# A minibinder on the helical face of an endonuclease

The binder covered a largely helical surface of an endonuclease from Candidatus Nealsonbacteria. Leucine, isoleucine and phenylalanine side chains formed a nonpolar strip across this surface, with charged and polar residues along its edges. The first helix of the 67-residue minibinder lay along the strip, and its second helix met one flank.

Target sequence, possibly one domain of the protein: MKEKLNVAREKLLGLYGIGPETADTILLYALDRPTFVIDAYTQKLVKKEKIAKNLEYNYLKQLFEENLPKDTILFQSFHTLIIVDQKGREGSMMRIV

Starting binder sequence: MTVRQRLLRIELRLLAIYFPDDPEGAREHLRRLSESVPAEDAELLKPYEGKSWSEIRAEARAEEAAQ

Here is the predicted structure of the unmutated complex.
Amino acid sequence: MKEKLNVAREKLLGLYGIGPETADTILLYALDRPTFVIDAYTQKLVKKEKIAKNLEYNYLKQLFEENLPKDTILFQSFHTLIIVDQKGREGSMMRIV
Amino acid sequence: MTVRQRLLRIELRLLAIYFPDDPEGAREHLRRLSESVPAEDAELLKPYEGKSWSEIRAEARAEEAAQ
Repeated sequence: MKEKLNVAREKLLGLYGIGPETADTILLYALDRPTFVIDAYTQKLVKKEKIAKNLEYNYLKQLFEENLPKDTILFQSFHTLIIVDQKGREGSMMRIV
Repeated sequence: MTVRQRLLRIELRLLAIYFPDDPEGAREHLRRLSESVPAEDAELLKPYEGKSWSEIRAEARAEEAAQ
């Protein structure tokens, strides 16, 4: 059976200087575990929408996880939507090719 | 409005804006949300049940422009 999420996350954080964002990205997208990823685009959204003043990684991760359905697919989809939206606001650089 | 409901509204707005790029994905996402949210939040999804996607997108873009 799979390890508990907390244990798996702690093991990743202990490897090769892997930080929280990278660990959560691996857990969410590669290992299909329901952990939300906080990146610069998430922080931009939070600031723009005035969801919170505190932008620290663990604070925002907990805030999103407590307030979204705990579902790996929904977490992946919302994270992707936030990235696409915030990159589009930066001038649509990702769409022009 | 609660933080949970604010995040849901943001998610639905983003889904509506990007719906034309992936209509099947957008429908699946909305369906999965409706199955996962608390009953009290289901009220936020009701507009999406009775309107065409062109109406929903127009409303989302109007809301975006008003910010």

Every statement about binding came from a calculation on a predicted structure, and nothing was measured. Each candidate carried one replacement in the binder and was compared with the reference, the best design up to that point.

## The middle and tip of the first helix

In the first candidate, Glu11 to Arg reversed the charge of a helix 1 residue that lay against the target's Phe78. The calculation strongly disfavored it. The arginine reached the target's Leu74 as well as Phe78, but the binder shifted, and its Arg32 lost a salt bridge to the target's Asp71. A positive charge was probably hard to accommodate among these nonpolar neighbors.

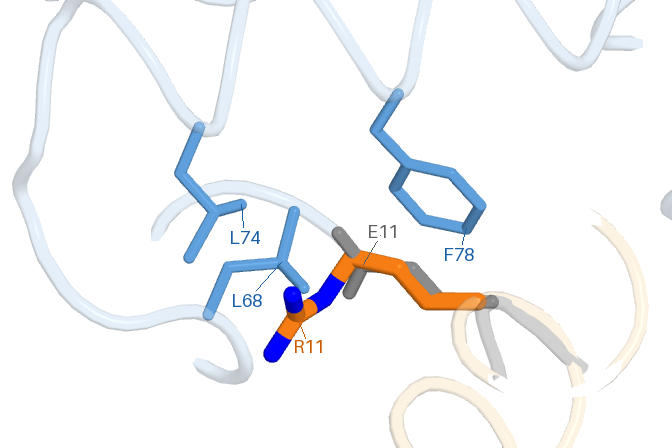
Glu11 to Arg near Leu68, Leu74 and Phe78, with the old side chain in gray, the new one in orange and target residues in blue. Here and below, any dashes link polar atoms that lie close in one sampled model; the text follows the consensus of the predictions, so the two can differ.

Val3 to Ile added a carbon at the start of helix 1, where valine touched the target's Leu63 and Asn67. This was predicted to stabilize the complex, and the candidate became the reference. Isoleucine kept the same partners, so the likely gain was a closer fit from a slightly longer nonpolar branch.

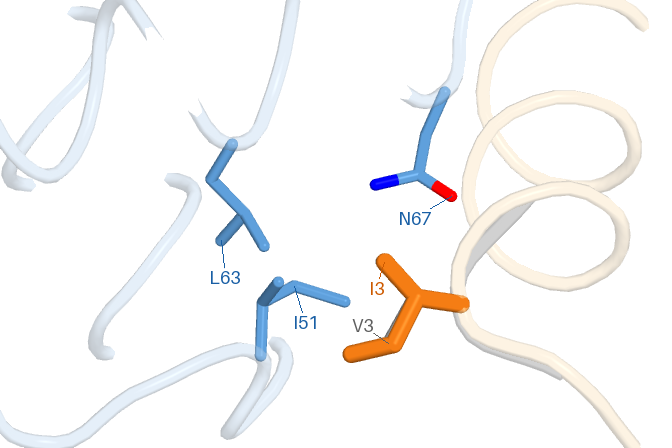
Val3 to Ile, with the target's Ile51, Leu63 and Asn67.

## The flank from Pro69 to Leu81

On helix 2, Ser36 to Leu enlarged a small polar residue resting on the target's Pro69. The replacement was predicted to be deleterious. Leucine touched both Pro69 and Asp71, while a hydrogen bond from the binder's His29 to the target's Ser77 disappeared. A bulky hydrocarbon may have been a poor neighbor for the carboxylate of Asp71, which prefers water or a polar partner.

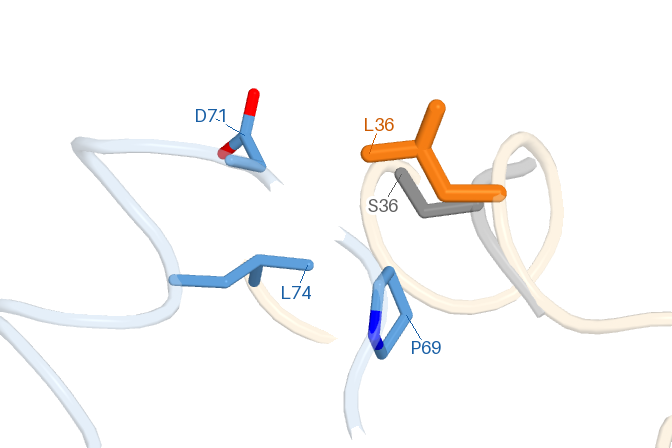
Ser36 to Leu, with the target's Pro69, Asp71 and Leu74.

Glu11 to Tyr put an aromatic ring in place of the glutamate beside the target's Phe78. The change was expected to enhance affinity, and the reference now carried both Ile3 and Tyr11. Tyrosine packed against the target's Leu74, Ser77, Phe78 and Leu81 and formed a hydrogen bond with Ser77. Helix 2 gave up its contacts with Leu74 and Ser77, though the binder's Val37 gained one with Pro69. The ring apparently suited the nonpolar patch, while its hydroxyl satisfied the serine within it.

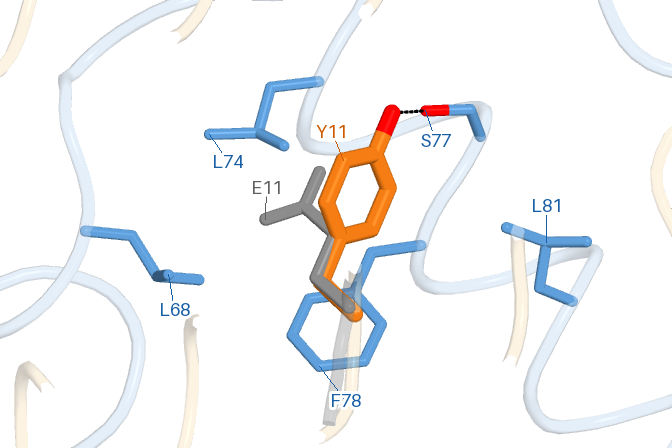
Glu11 to Tyr, with the target's Leu68, Leu74, Ser77, Phe78 and Leu81.

## The far end of the first helix and the periphery

Phe19 to Leu removed an aromatic ring from the loop after helix 1, where it only grazed the target's Leu81. A large destabilization of the complex was predicted. Leucine made no lasting contact, and the binder's Arg6 and Arg32 lost their packing against the target's Ile51 and Ile73, respectively. So light a direct contact could hardly explain the penalty; the ring may instead have supported the binder's own shape.

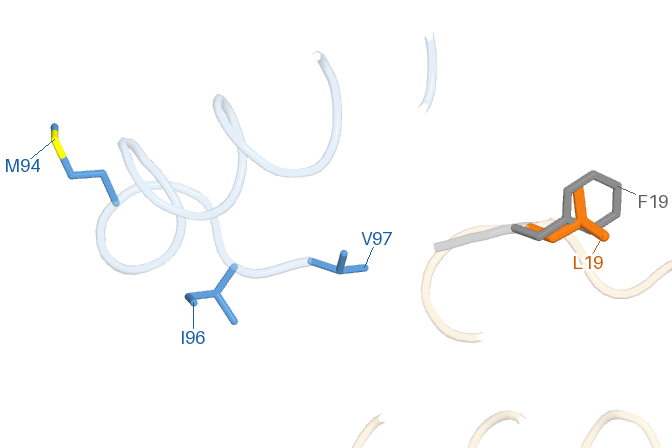
Phe19 to Leu, with the target's Met94, Ile96 and Val97.

At the end of helix 1, Tyr18 to Lys altered a residue that packed against the target's Val84 and Asp85 and donated a hydrogen bond to the latter. The predicted effect was neutral, and tyrosine stayed. Lysine kept both partners and formed a salt bridge with Asp85. Its hydrocarbon stem and charged tip seemed to do much the same work as the ring and hydroxyl.

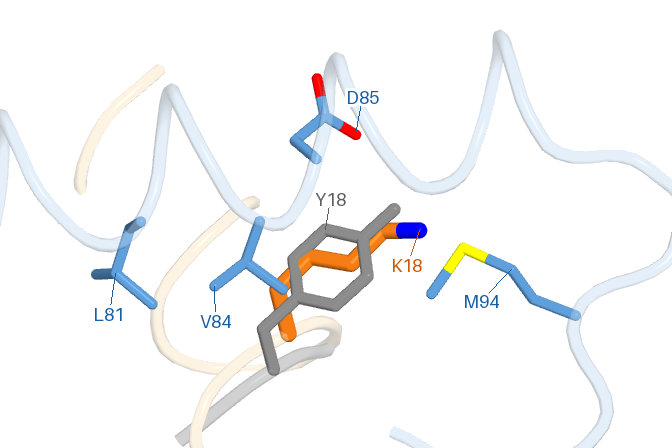
Tyr18 to Lys, with the target's Leu81, Val84, Asp85 and Met94.

Arg61 to Asn shortened and neutralized a helix 4 residue that had no persistent contact with the target. The candidate was predicted to be strongly deleterious. Asparagine made no such contact either, but the hydrogen bond from the binder's Tyr11 to the target's Ser77 was lost. The cause was unclear, although asparagine's weak preference for helices might have unsettled the fold.

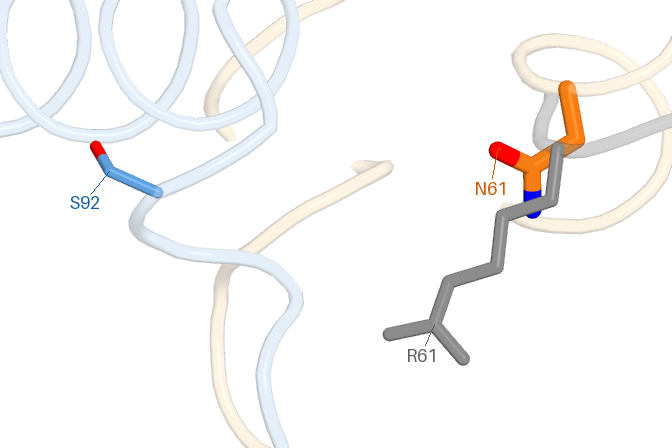
Arg61 to Asn, with the target's Ser92.

Asp21 to Met exchanged an acidic loop residue, also without a stable target partner, for a nonpolar one. Affinity was expected to fall sharply. Methionine found no partner, and the binder's Arg32 lost its hold on the target's Asp71 and Ile73. Aspartate often stabilizes turns by bonding to nearby backbone, so an indirect effect was plausible, but the contacts did not establish one.

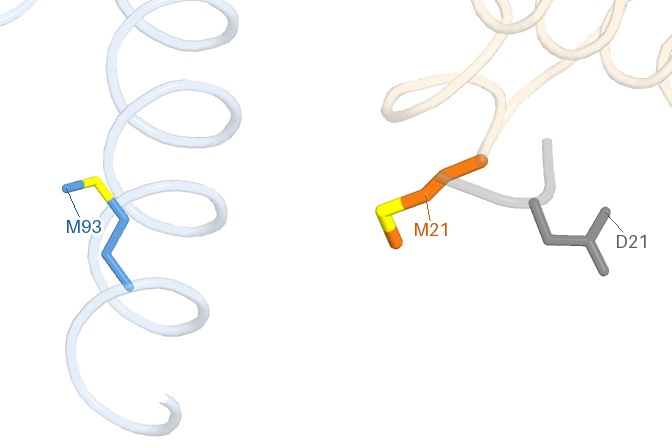
Asp21 to Met, with the target's Met93.

Phe19 to Met placed a flexible chain in the loop where the ring had brushed the target's Leu81. The calculation disfavored this by a wide margin. Methionine did not engage the target, and the bond between the binder's Tyr11 and the target's Ser77 was lost. As with leucine, nonpolar character alone appeared insufficient to replace phenylalanine.

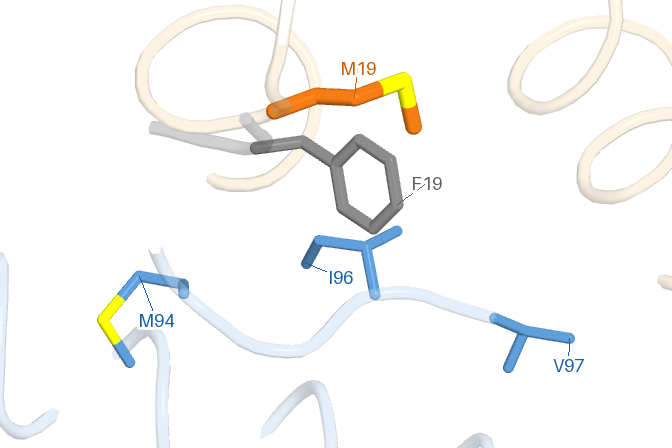
Phe19 to Met, with the target's Met94, Ile96 and Val97.

## The charged edge at Lys48 and Glu49

Arg13 to Asp reversed a charge on helix 1. The arginine formed a salt bridge with the target's Glu49 but also lay near the like charge of its Lys48. The replacement was predicted to destabilize the complex severely. Aspartate held no steady contact, even with Lys48. Losing the bridge probably outweighed any relief from repulsion, and an acid near Glu49 may have added to the cost.

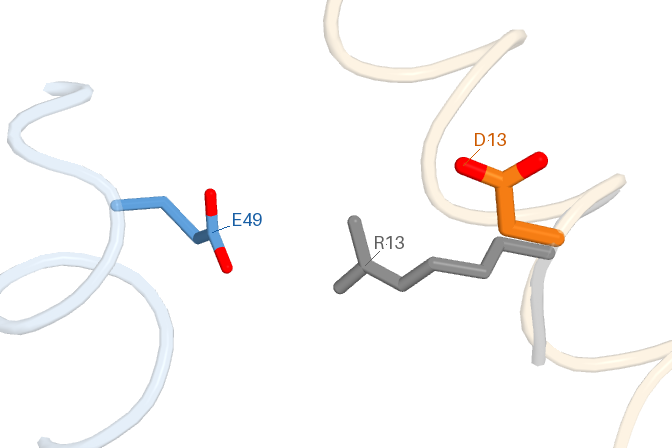
Arg13 to Asp, with the target's Glu49.

Arg13 to Gln offered an uncharged polar side chain in place of the same bridge to the target's Glu49. This too was expected to reduce affinity greatly. Glutamine made no lasting contact, and new packing by the binder's Leu14, Ile17 and Tyr18 did not compensate. Since a neutral residue also fared badly, the common cause was more likely the loss of arginine's reach and positive charge than repulsion between acids.

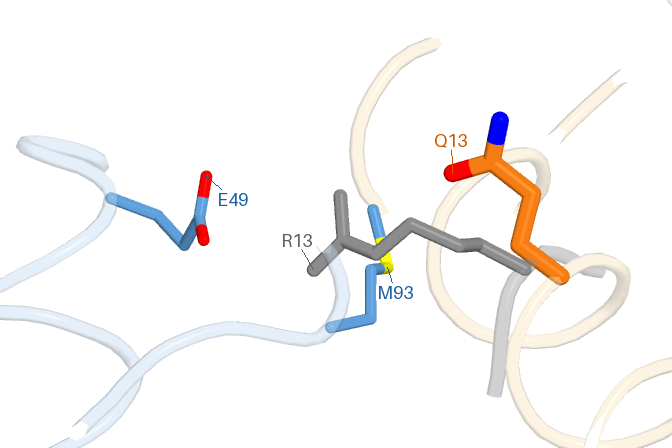
Arg13 to Gln, with the target's Glu49 and Met93.

## The nonpolar strip and its border

Leu7 to Lys introduced a charge where helix 1 nestled among the target's Ile51, Phe64 and Leu68. The calculation weighed heavily against it. No reliable bound arrangement emerged, so the lysine's contacts could not be described. Burying an ammonium group among these side chains would presumably have stripped away its water without supplying a countercharge.

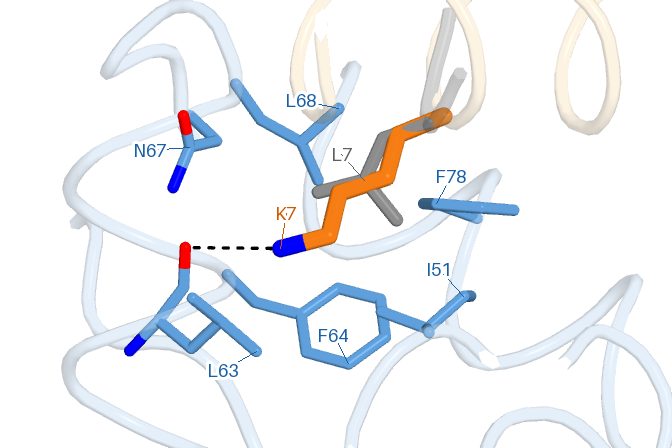
Leu7 to Lys, with the target's Ile51, Leu63, Phe64, Asn67, Leu68 and Phe78.

Back in the loop, Phe19 to Ala cut the ring that skimmed the target's Leu81 down to a methyl group. It was predicted to be deleterious, though less so than leucine or methionine. Alanine had no steady target contact. The penalty therefore did not simply track lost volume, and the three replacements together suggested a need for phenylalanine's particular shape.

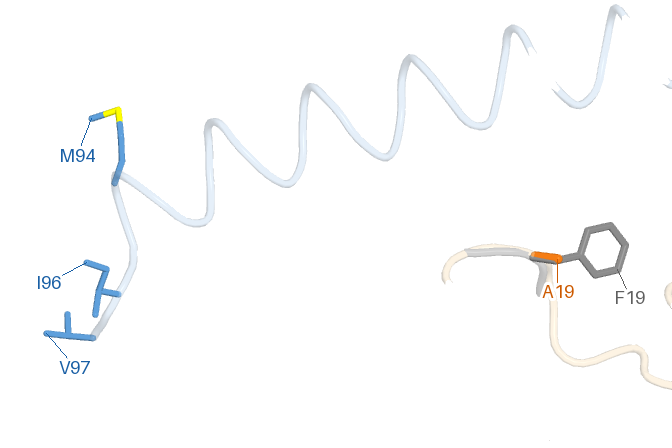
Phe19 to Ala, with the target's Met94, Ile96 and Val97.

Leu8 to Tyr enlarged a helix 1 residue that made only glancing contact with the target's Leu68. The prediction was a much less stable complex. Tyrosine reached the target's Pro69, while the binder's Ser36 lost its contact with that proline and its Arg32 no longer packed against the target's Ile73. The ring may have crowded helix 2 away from the flank.

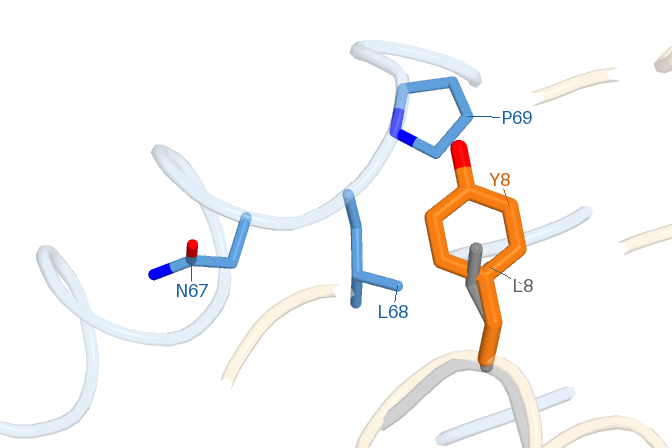
Leu8 to Tyr, with the target's Asn67, Leu68 and Pro69.

Tyr11 to Ile substituted a compact aliphatic group for the ring that spanned the target's Leu74, Ser77, Phe78 and Leu81. A reduction in affinity was expected. Isoleucine retained only Phe78, although the binder's His29 moved in to contact Leu74 and bond with Ser77. Tyrosine's advantage thus seemed to come from its breadth, its hydroxyl or both, beyond simply removing a charge.

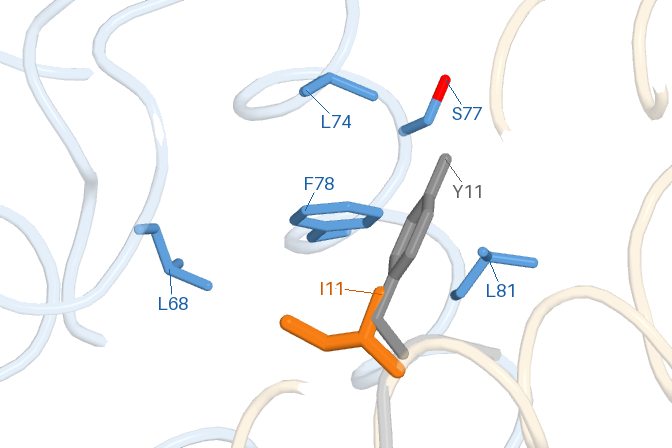
Tyr11 to Ile, with the target's Leu68, Leu74, Ser77, Phe78 and Leu81.

## The rim near the binder's amino terminus

Arg6 to Asp reversed the charge of a helix 1 residue that touched the target's Ile51 and made a hydrogen bond to the backbone of its Glu49. The calculation showed no clear preference, and arginine was retained. Aspartate kept neither contact. These interactions were probably exposed enough for water to replace them cheaply, in contrast to the salt bridge of the binder's Arg13.

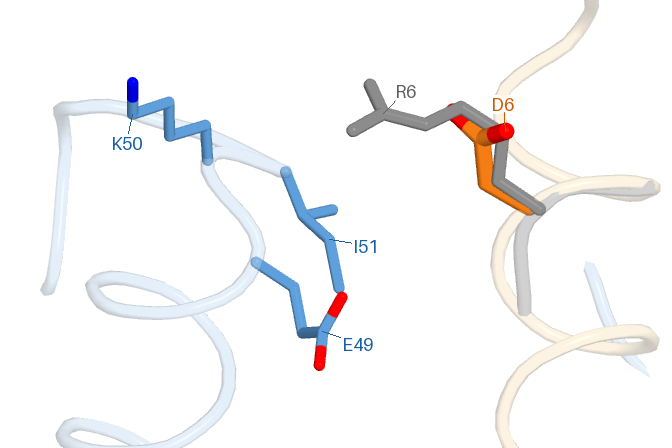
Arg6 to Asp, with the target's Glu49, Lys50 and Ile51.

Arg4 to Ser shortened a helix 1 side chain lying against the target's Asn67. The replacement was predicted to be neutral and was not carried forward. Serine preserved the packing and added hydrogen bonds to the side chain and backbone of Asn67. At this rim, the new bonds probably did little more than replace those already made with water.

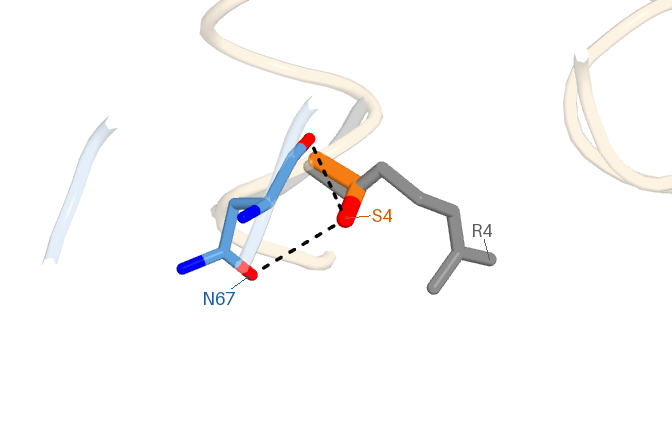
Arg4 to Ser, with the target's Asn67.

## The recognition surface as a whole

The best design combined Val3 to Ile with Glu11 to Tyr. It was predicted to stabilize the complex far more than the starting binder did, and its interface was modelled with confidence.

Final binder sequence: MTIRQRLLRIYLRLLAIYFPDDPEGAREHLRRLSESVPAEDAELLKPYEGKSWSEIRAEARAEEAAQ

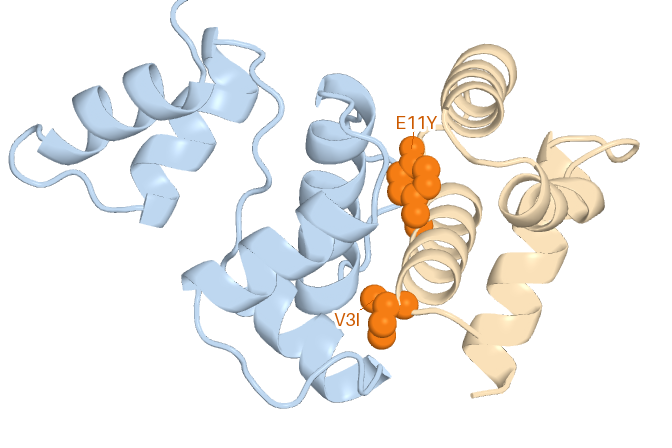
The whole final complex, with the target in pale blue, the binder in pale orange and the side chains that differ from the start as orange spheres.

The predictions favored a nonpolar face on helix 1, with isoleucine at binder position 3 against the target's Leu63 and leucine at position 7 among its Ile51, Phe64 and Leu68. The binder's Ile10, Leu14 and Leu15 continued this face, although they were never varied. Position 11 was best served by tyrosine, which covered the patch around the target's Phe78 and bonded to Ser77. At the edges, the calculation preferred arginine at position 13 opposite the target's Glu49, and accepted tyrosine or lysine at position 18 beside its Asp85. Binder positions 4 and 6 each tolerated a small polar replacement.

The predictions argued against a positive charge at binder positions 7 or 11, and against added bulk at positions 8 or 36 near the target's Pro69. They also favored keeping the binder's Phe19, Asp21 and Arg61, whose replacement was costly even though they had little or no contact with the target.